The target is a DPH4-like protein from Pectinidae.

Target sequence: MVLHTITFRNNAVFEGLKVARYPKNITLKVLKIMEDLYNILECQKCAKQEDLKKSYQRLALRFHPDKQSEEEKETSTAMFVRVNHAWKILSDNNLRQKYDAAWTQRCLAQDWPIQDEVEIGDFVQGESEGSEEESTFFYMCRCGGNHILFESDITLRLDIVCCDTCSLTIRVLYTDTDV

Starting binder sequence: SRLRRFLRIADRRLARLRRLSRRGSRRSLERFYQNYRYILNRYRGFSDRIDREINRFLRRIERIRRRASQ

Folding the sequences together gives this model.
């Protein structure tokens, strides 16, 4: 990648890009940031697994593509995907613990200066040190250190990532095709 | 290994935190402290050993931050 990625685009639509009104000939990359999964499931952060399951079942049924008119199908499918993702993370106690920690730290980091916005596809997969270790992905910091993502971080769509050596911070941008 | 990478990062940042606690501004110390906690917590869940090390480092860096705020 060139040293100056453009584009921190001063475009106000990075969060939650909307599909243009002329979508048939335009493929817009939907760039997503880390979401509040409890808000998606309409539950509190202290919710028990049974409450999360009840909410998931209700929302999955509500937004199921088979239940929607043709006009509502695109919006409902997007919500159905988000609801399923939230359930995938919150129903697994290990992933839930990782998500809770990551979300808490993301909230603390929101005031940190973002030096660059980097698409997940610009990360380079590192060498595995063990045959069964989770893959690690790197984006080089201008200080010579790295911004590091683990596969579990990508599953959680972790978006605010500090250099392992200095204080510089990037925002990682995900698309639906990056899952 | 992931443990070795974690310990190397944690030790390097501990040294920097101690330097900031002695000579840095309060604002720089607090920002670095929050950043350091963030990095440590990114390693949570990989193994019991790493989780124990995270907890030890978190306690130690909190003490350093508190002493600097006297």
């Amino acid at each position: 990648m060139v040293l100056h990625t453009i584009t921190f685009r001063n475009n106000a639509v990075f969060e939650g890009l909307k599909v243009a009104r002329y979508p048939k000939n335009i493929t817009l990359k939907v760039l997503k940031i880390m979401e509040d999964l409890y808000n998606i499931l309409e539950c509190q952060k202290c919710a028990k697994q049974e409450d999360l399951k009840k909410s998931y079942q209700r929302l999955a049924l509500r937004f199921h593509p088979d239940k929607q008119s043709e006009e509502e199908k695109e919006t409902s499918t997007a919500m159905f995907v988000r609801v399923n993702h939230a359930w995938k993370i919150l129903s697994d106690n290990n992933l839930r613990q990782k998500y809770d920690a990551a979300w808490t730290q993301r909230c603390l980091a929101q005031d940190w200066p973002i030096q660059d916005e980097v698409e997940i596809g610009d990360f380079v997969q590192g060498e595995s040190e063990g045959s069964e270790e989770e893959s690690t992905f790197f984006y080089m910091c201008r200080c010579g250190g790295n911004h590091i993502l683990f596969e579990s971080d990508i599953t959680l769509r972790l978006d605010i990532v500090c250099c392992d050596t200095c204080s510089l911070t990037i925002r990682v941008l995900y698309t639906d095709t990056d899952v | 290994s992931r443990l070795r990478r974690f310990l190397r990062i944690a030790d390097r940042r501990l040294a920097r935190l101690r330097r900031l606690s002695r000579r840095g501004s309060r604002r720089s110390l607090e920002r670095f402290y929050q950043n350091y906690r963030y990095i440590l917590n990114r390693y949570r869940g990989f193994s019991d050993r790493i989780d124990r090390e995270i907890n030890r480092f978190l306690r130690r860096i909190e003490r350093i931050r508190r002493r600097a705020s006297q």

All structures and outcomes here are computed, so each verdict describes a predicted interface that no experiment has tested.

## Mutant 1

With Arg13Glu + Arg37Met + Asn41Pro, the modelled interface deteriorates relative to the starting design, which serves as the reference. Binder Arg13 originally grazes target residues Cys163 to Cys166, while Arg37 and Asn41 brush target Gln105. The mutant cannot be placed reliably. Proline may disrupt the binder's second helix, and glutamate may repel target Asp164.

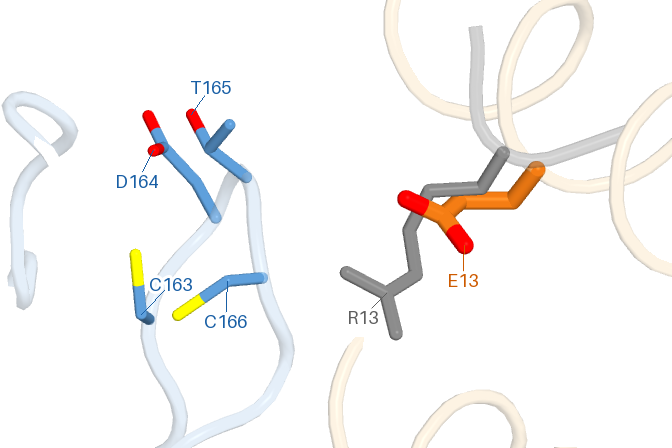
Arg13Glu beside target Cys163, Asp164, Thr165 and Cys166, with the old side chain gray, the new one orange and target residues blue. Only one of the repeated predictions is pictured each time, with dashes for its possible hydrogen bonds; the text counts only contacts that most of the models share.

## Mutant 2

Arg2His + Phe32Trp improves the modelled interface greatly and becomes the reference. His2 gives up arginine's salt bridge to target Glu134 but keeps the backbone hydrogen bond to Glu133 and the packing against Phe150. Where Phe32 only skims target Ser167, the larger Trp32 rests against Cys166. Binder Tyr38, Asn41 and Phe46 also gain packing, although Arg5 leaves target Phe138. A closer overall fit seems likely, but neither swap can be credited alone.

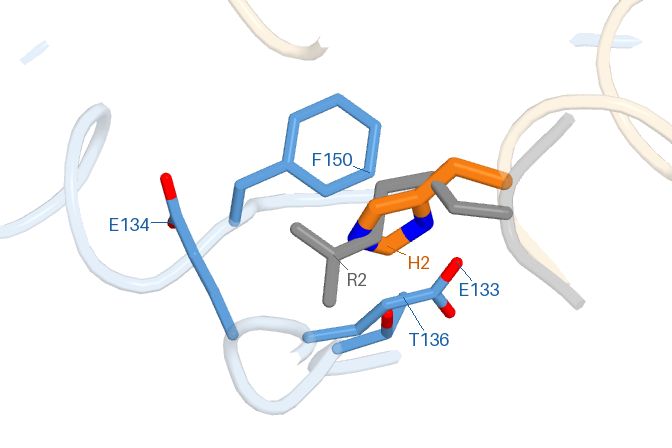
Arg2His with target Glu133, Glu134, Thr136 and Phe150.

## Mutant 3

His2Arg + Arg31Leu makes the modelled interface deteriorate. Arg2 bonds to the backbone of target Glu134 but lacks histidine's contact with Phe150. Leu31, unlike the arginine it replaces, meets target Trp112, as binder Gln34 now does too. The lost ring contact may outweigh these additions.

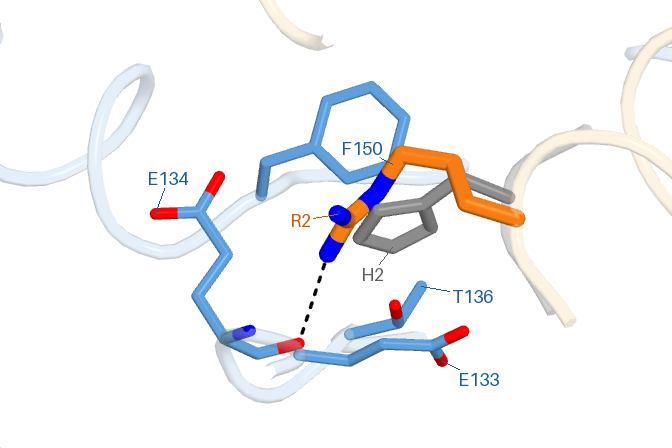
His2Arg near target Glu133, Glu134 and Phe150.

## Mutant 4

Under Ile39Leu + Arg42Glu, the modelled interface deteriorates sharply. In the reference, Ile39 lies against target Cys162, while Arg42 forms a salt bridge with target Asp153, bonds to the Ile148 backbone and leans on Leu158. No dependable pose emerges for the mutant. Placing an acid opposite Asp153 is a plausible cause, although leucine's different branching could contribute.

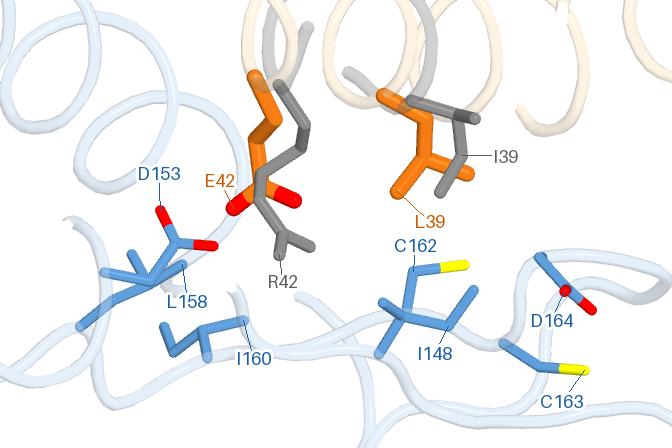
Arg42Glu and Ile39Leu, overlaid on the reference pose, with target Ile148, Asp153, Leu158 and Cys162.

## Mutant 5

Ser21Ala + Asn35Gln improves the modelled interface, and both swaps are carried forward. Gln35 keeps asparagine's packing against target Trp112, Cys162 and Ser167 and adds a hydrogen bond to the Ser167 backbone, presumably because its extra methylene extends the amide's reach. Binder position 21 has no lasting target contact in either form, though alanine may stabilize its helix.

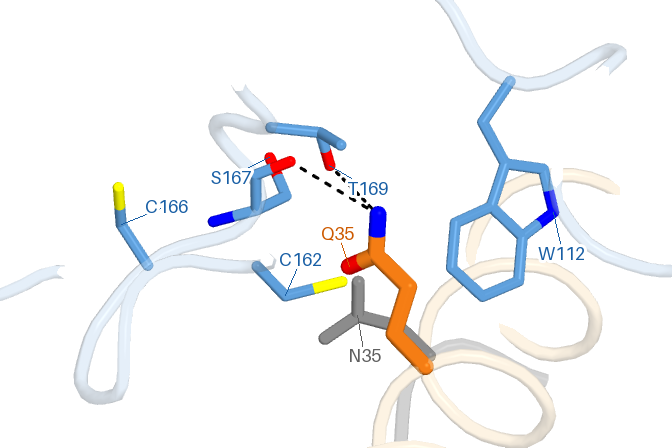
Asn35Gln among target Trp112, Cys162 and Ser167.

## Mutant 6

After Arg13Lys + Arg42Asn, the modelled interface deteriorates severely. In the current reference, Arg13 donates hydrogen bonds to the backbone of target Cys163 and Cys166, and Arg42 still pairs with target Asp153. The mutant's placement is uncertain. Lysine retains the charge but lacks arginine's broad donor group, while asparagine is short and neutral, so either site could suffer.

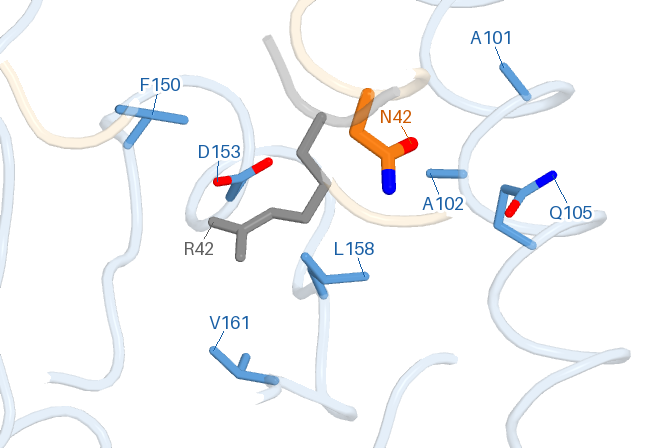
Arg42Asn, superimposed on the reference pose, near target Phe150, Asp153 and Leu158.

## Mutant 7

Arg13Glu + Tyr38Phe + Arg42Tyr causes a large deterioration of the modelled interface, leaving no trustworthy pose. Reference Tyr38 nestles among target Gln105, Ala109, Trp112, Ile160 and Cys162 and bonds to the Ile160 backbone. Phenylalanine lacks the hydroxyl for that bond, but with both arginines also removed, the causes cannot be separated.

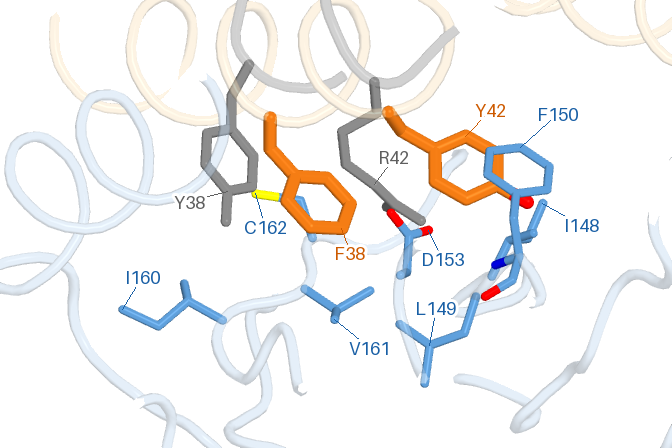
Tyr38Phe and Arg42Tyr, placed on the reference pose, with target Ile148, Asp153, Ile160 and Cys162.

## Mutant 8

With Arg12Lys + Arg13Phe + Tyr38Gln, the modelled interface deteriorates markedly. Lys12 preserves the hydrogen bond to target Thr165, but Phe13 trades arginine's backbone bonds for contact with target Asp164. Of tyrosine's partners on the target, Gln38 retains only Gln105. Binder Gln35 also moves its bond from target Ser167 to Cys166. The losses at positions 13 and 38 are the likeliest explanation.

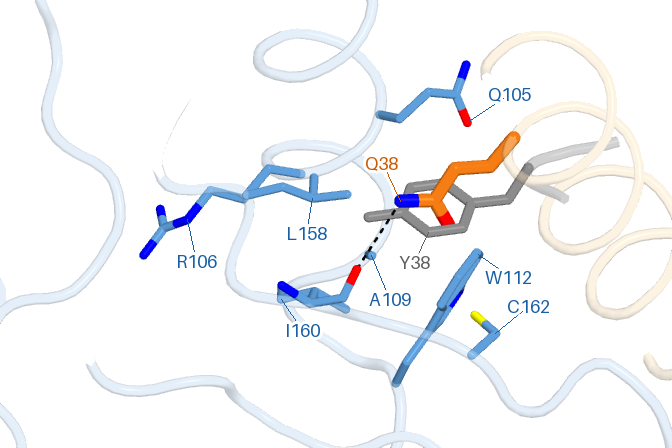
Tyr38Gln amid target Gln105, Ala109, Trp112 and Ile160.

## Mutant 9

Arg13Phe + Tyr38Phe makes the modelled interface deteriorate steeply. Phe13 hardly reaches target Asp164, whereas Phe38 still fits against target Gln105, Ile160 and Cys162, exchanging Ala109 and Trp112 for Leu158. Neither ring can supply the former hydrogen bonds to the target backbone, which suggests that hydrophobic bulk is insufficient at one or both positions.

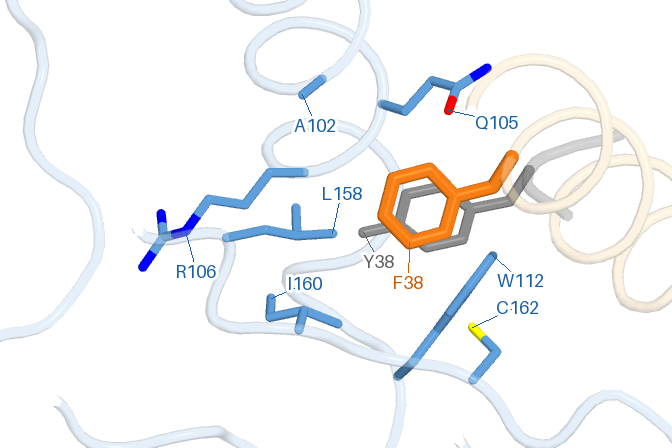
Tyr38Phe with target Gln105, Leu158, Ile160 and Cys162.

## Mutant 10

For Arg13Val + Phe46Tyr, the modelled interface deteriorates greatly, and the binder finds no convincing position. Valine cannot reproduce the bonds from Arg13 to target Cys163 and Cys166. Phe46, in a binder loop, normally lies against target Glu134 and Phe150; whether an added hydroxyl is tolerated there remains unresolved.

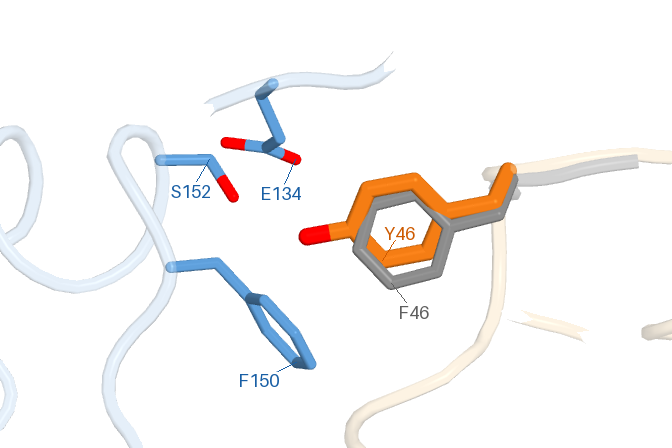
Phe46Tyr, overlaid on the reference pose, beside target Glu134, Phe150 and Ser152.

## Mutant 11

Arg31Asn + Tyr38Arg brings a severe deterioration of the modelled interface, with no reliable pose. Reference Arg31 has only a glancing contact with target Pro113, so suspicion falls on position 38. A flexible, charged arginine probably substitutes poorly for a ring lodged among target Ala109, Trp112 and Ile160.

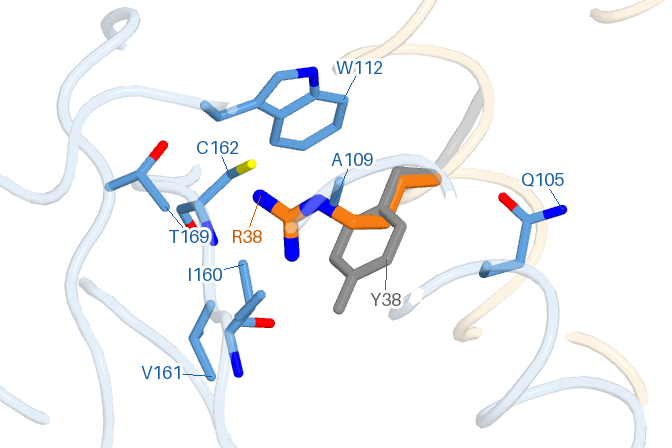
Tyr38Arg, superimposed on the reference pose, among target Ala109, Trp112, Ile160 and Cys162.

## Mutant 12

Arg16Val + Phe46Ile leaves the modelled interface essentially unchanged, and the reference stands. Val16 loses only marginal contact with target Cys166 and Ser167. Ile46 releases target Glu134 but still covers Phe150, so an aromatic ring appears dispensable here. New contacts from binder Arg13 to target Asp164 and from binder Arg31 to target Trp112 may offset the losses.

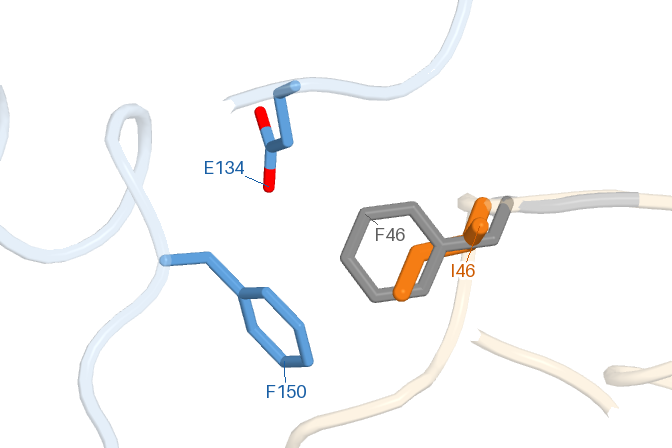
Phe46Ile next to target Glu134 and Phe150.

## Mutant 13

With Arg26Pro + Arg31Leu + Tyr36His, the modelled interface improves, and this mutant becomes the reference. Leu31 replaces arginine's faint contact with target Pro113 by packing against Trp112, whose indole suits a nonpolar partner. Binder positions 26 and 36 make no persistent target contact before or after. Since Arg31Leu also appears in the unsuccessful mutant 3, its contact does not guarantee a gain, and the other swaps may help through the fold.

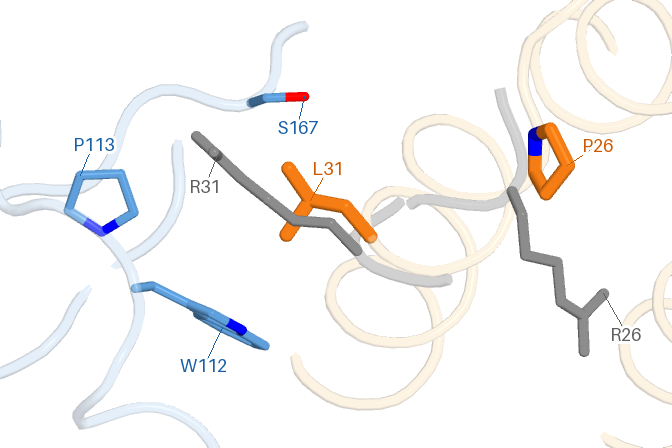
Arg31Leu and Arg26Pro with target Trp112, Pro113 and Ser167.

## Mutant 14

Arg13Pro + Tyr38Ile makes the modelled interface deteriorate drastically, and no credible pose remains. Neither new side chain can donate hydrogen bonds, as Arg13 does to target Cys163 and Cys166 and Tyr38 does to target Ile160. Proline may additionally distort the binder's first helix.

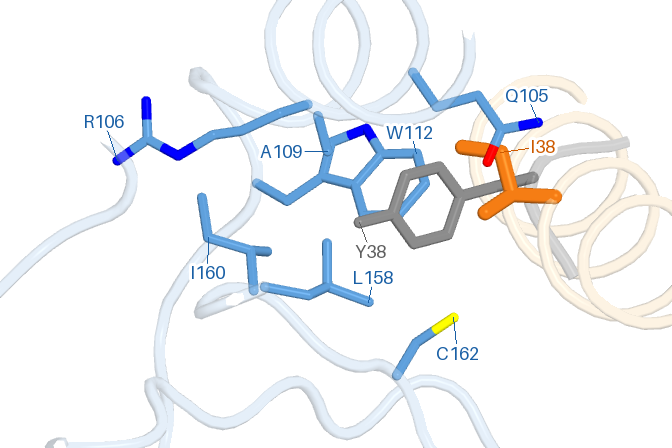
Tyr38Ile near target Gln105, Trp112, Ile160 and Cys162.

## Mutant 15

Under His2Arg + Ser69Met, the modelled interface holds about level, and neither swap is kept. Arg2 retains packing against target Glu133 and a bond to the Glu134 backbone, but loses the bond to Glu133 and the Phe150 contact. Binder Asn41 leaves target Gln105, and position 69 stays off the interface. Histidine's additional contacts therefore seem expendable in this setting.

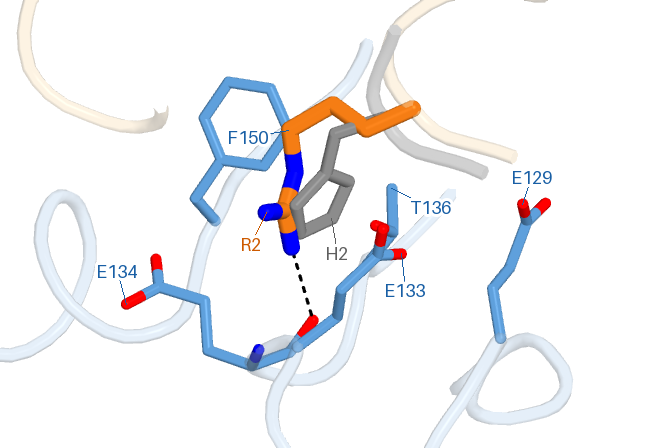
His2Arg alongside target Glu129, Glu133, Glu134 and Phe150.

## Mutant 16

Ser1Tyr + Leu31Phe produces a large deterioration of the modelled interface. Where Ser1 scarcely meets target Glu129 and Glu133, Tyr1 bonds to both through its backbone and rests on Glu129. Phe31 keeps contact with target Trp112 and adds Pro113. These richer contacts do not explain the result.

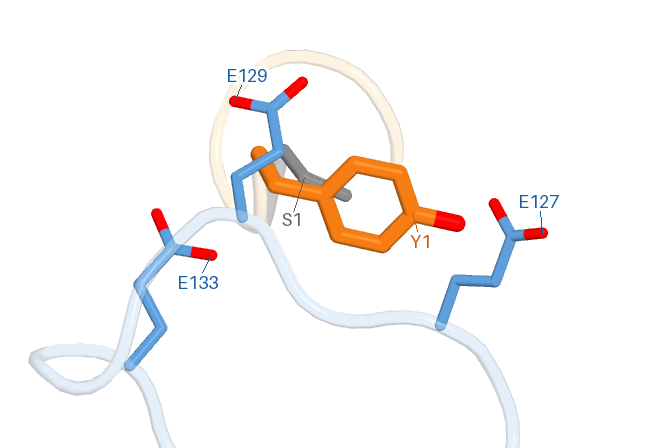
Ser1Tyr with target Glu127, Glu129 and Glu133.

## Mutant 17

After His2Arg + Arg65Tyr, the modelled interface deteriorates sharply. The binder shifts on the target, and Arg2 maintains none of histidine's contacts with target Glu133, Glu134 or Phe150. Position 65, in the binder's third helix, has no stable target contact in either form. Because mutant 15 tolerates His2Arg, an indirect effect of Tyr65, alone or in combination, is plausible.

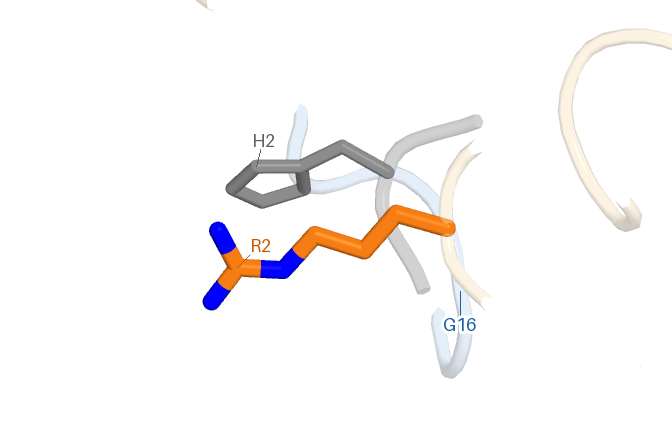
His2Arg, with the old binder overlaid on the new pose, and target Gly16.

## Mutant 18

With His2Arg + Ser25Thr + Arg49Glu, the modelled interface deteriorates greatly. Arg2 exchanges the backbone bond to target Glu133 for a salt bridge and loses Phe150. Binder Tyr38 stops packing against target Ala109 and Ile160, and binder Asn41 leaves target Gln105. Positions 25 and 49 do not steadily engage the target, although the charge reversal at 49 may be unfavorable toward an acidic site.

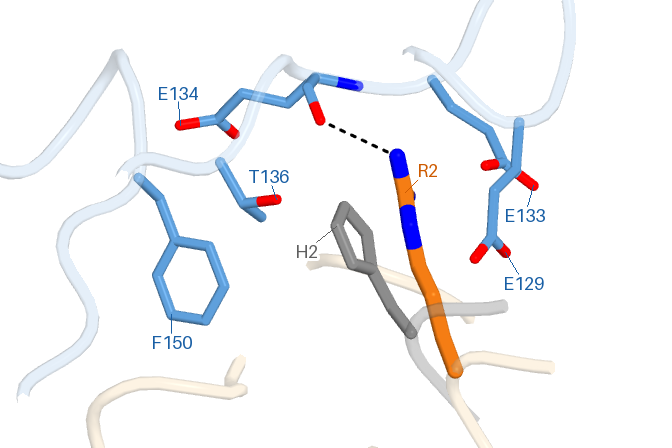
His2Arg beside target Glu133, Glu134, Thr136 and Phe150.

## What the target wants from a binder

The best design is mutant 13, whose modelled interface is confidently predicted and greatly improved over the start. It carries Arg2His + Ser21Ala + Arg26Pro + Arg31Leu + Phe32Trp + Asn35Gln + Tyr36His.

Final binder sequence: SHLRRFLRIADRRLARLRRLARRGSPRSLELWYQQHRYILNRYRGFSDRIDREINRFLRRIERIRRRASQ

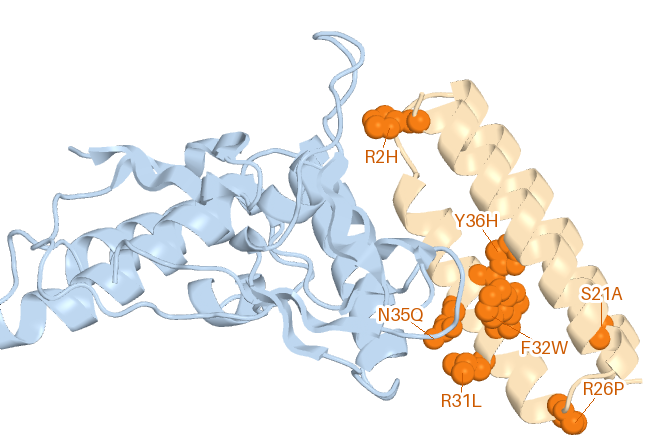
The final complex, with the target pale blue, the binder pale orange and side chains that differ from the start as orange spheres.

The predictions favor a binder that combines packing with hydrogen bonds to the target's backbone. Arg13 supplies a long donor toward target Cys163 and Cys166, Tyr38 offers a ring to target Trp112 and a hydroxyl to Ile160, and Arg42 links target Ile148 and Asp153. Every mutant that alters any of these residues deteriorates, even with conservative replacements, although none is swapped alone.

Around this core, the models favor leucine at binder position 31 against target Trp112, tryptophan at 32 against target Cys166, and glutamine at 35 reaching the backbone of target Ser167. Binder Ile39 covers target Cys162. Target Phe150 is met by binder His2, Tyr43 and a hydrophobic residue at 46, where isoleucine appears acceptable in place of phenylalanine. Histidine is the safer choice at position 2, since no mutant restoring arginine improves.

The predictions argue against acids at binder positions 13 and 42, against losing either the ring or the hydroxyl at 38, and against enlarging positions 1 and 31 together with aromatic side chains, even though doing so adds contacts.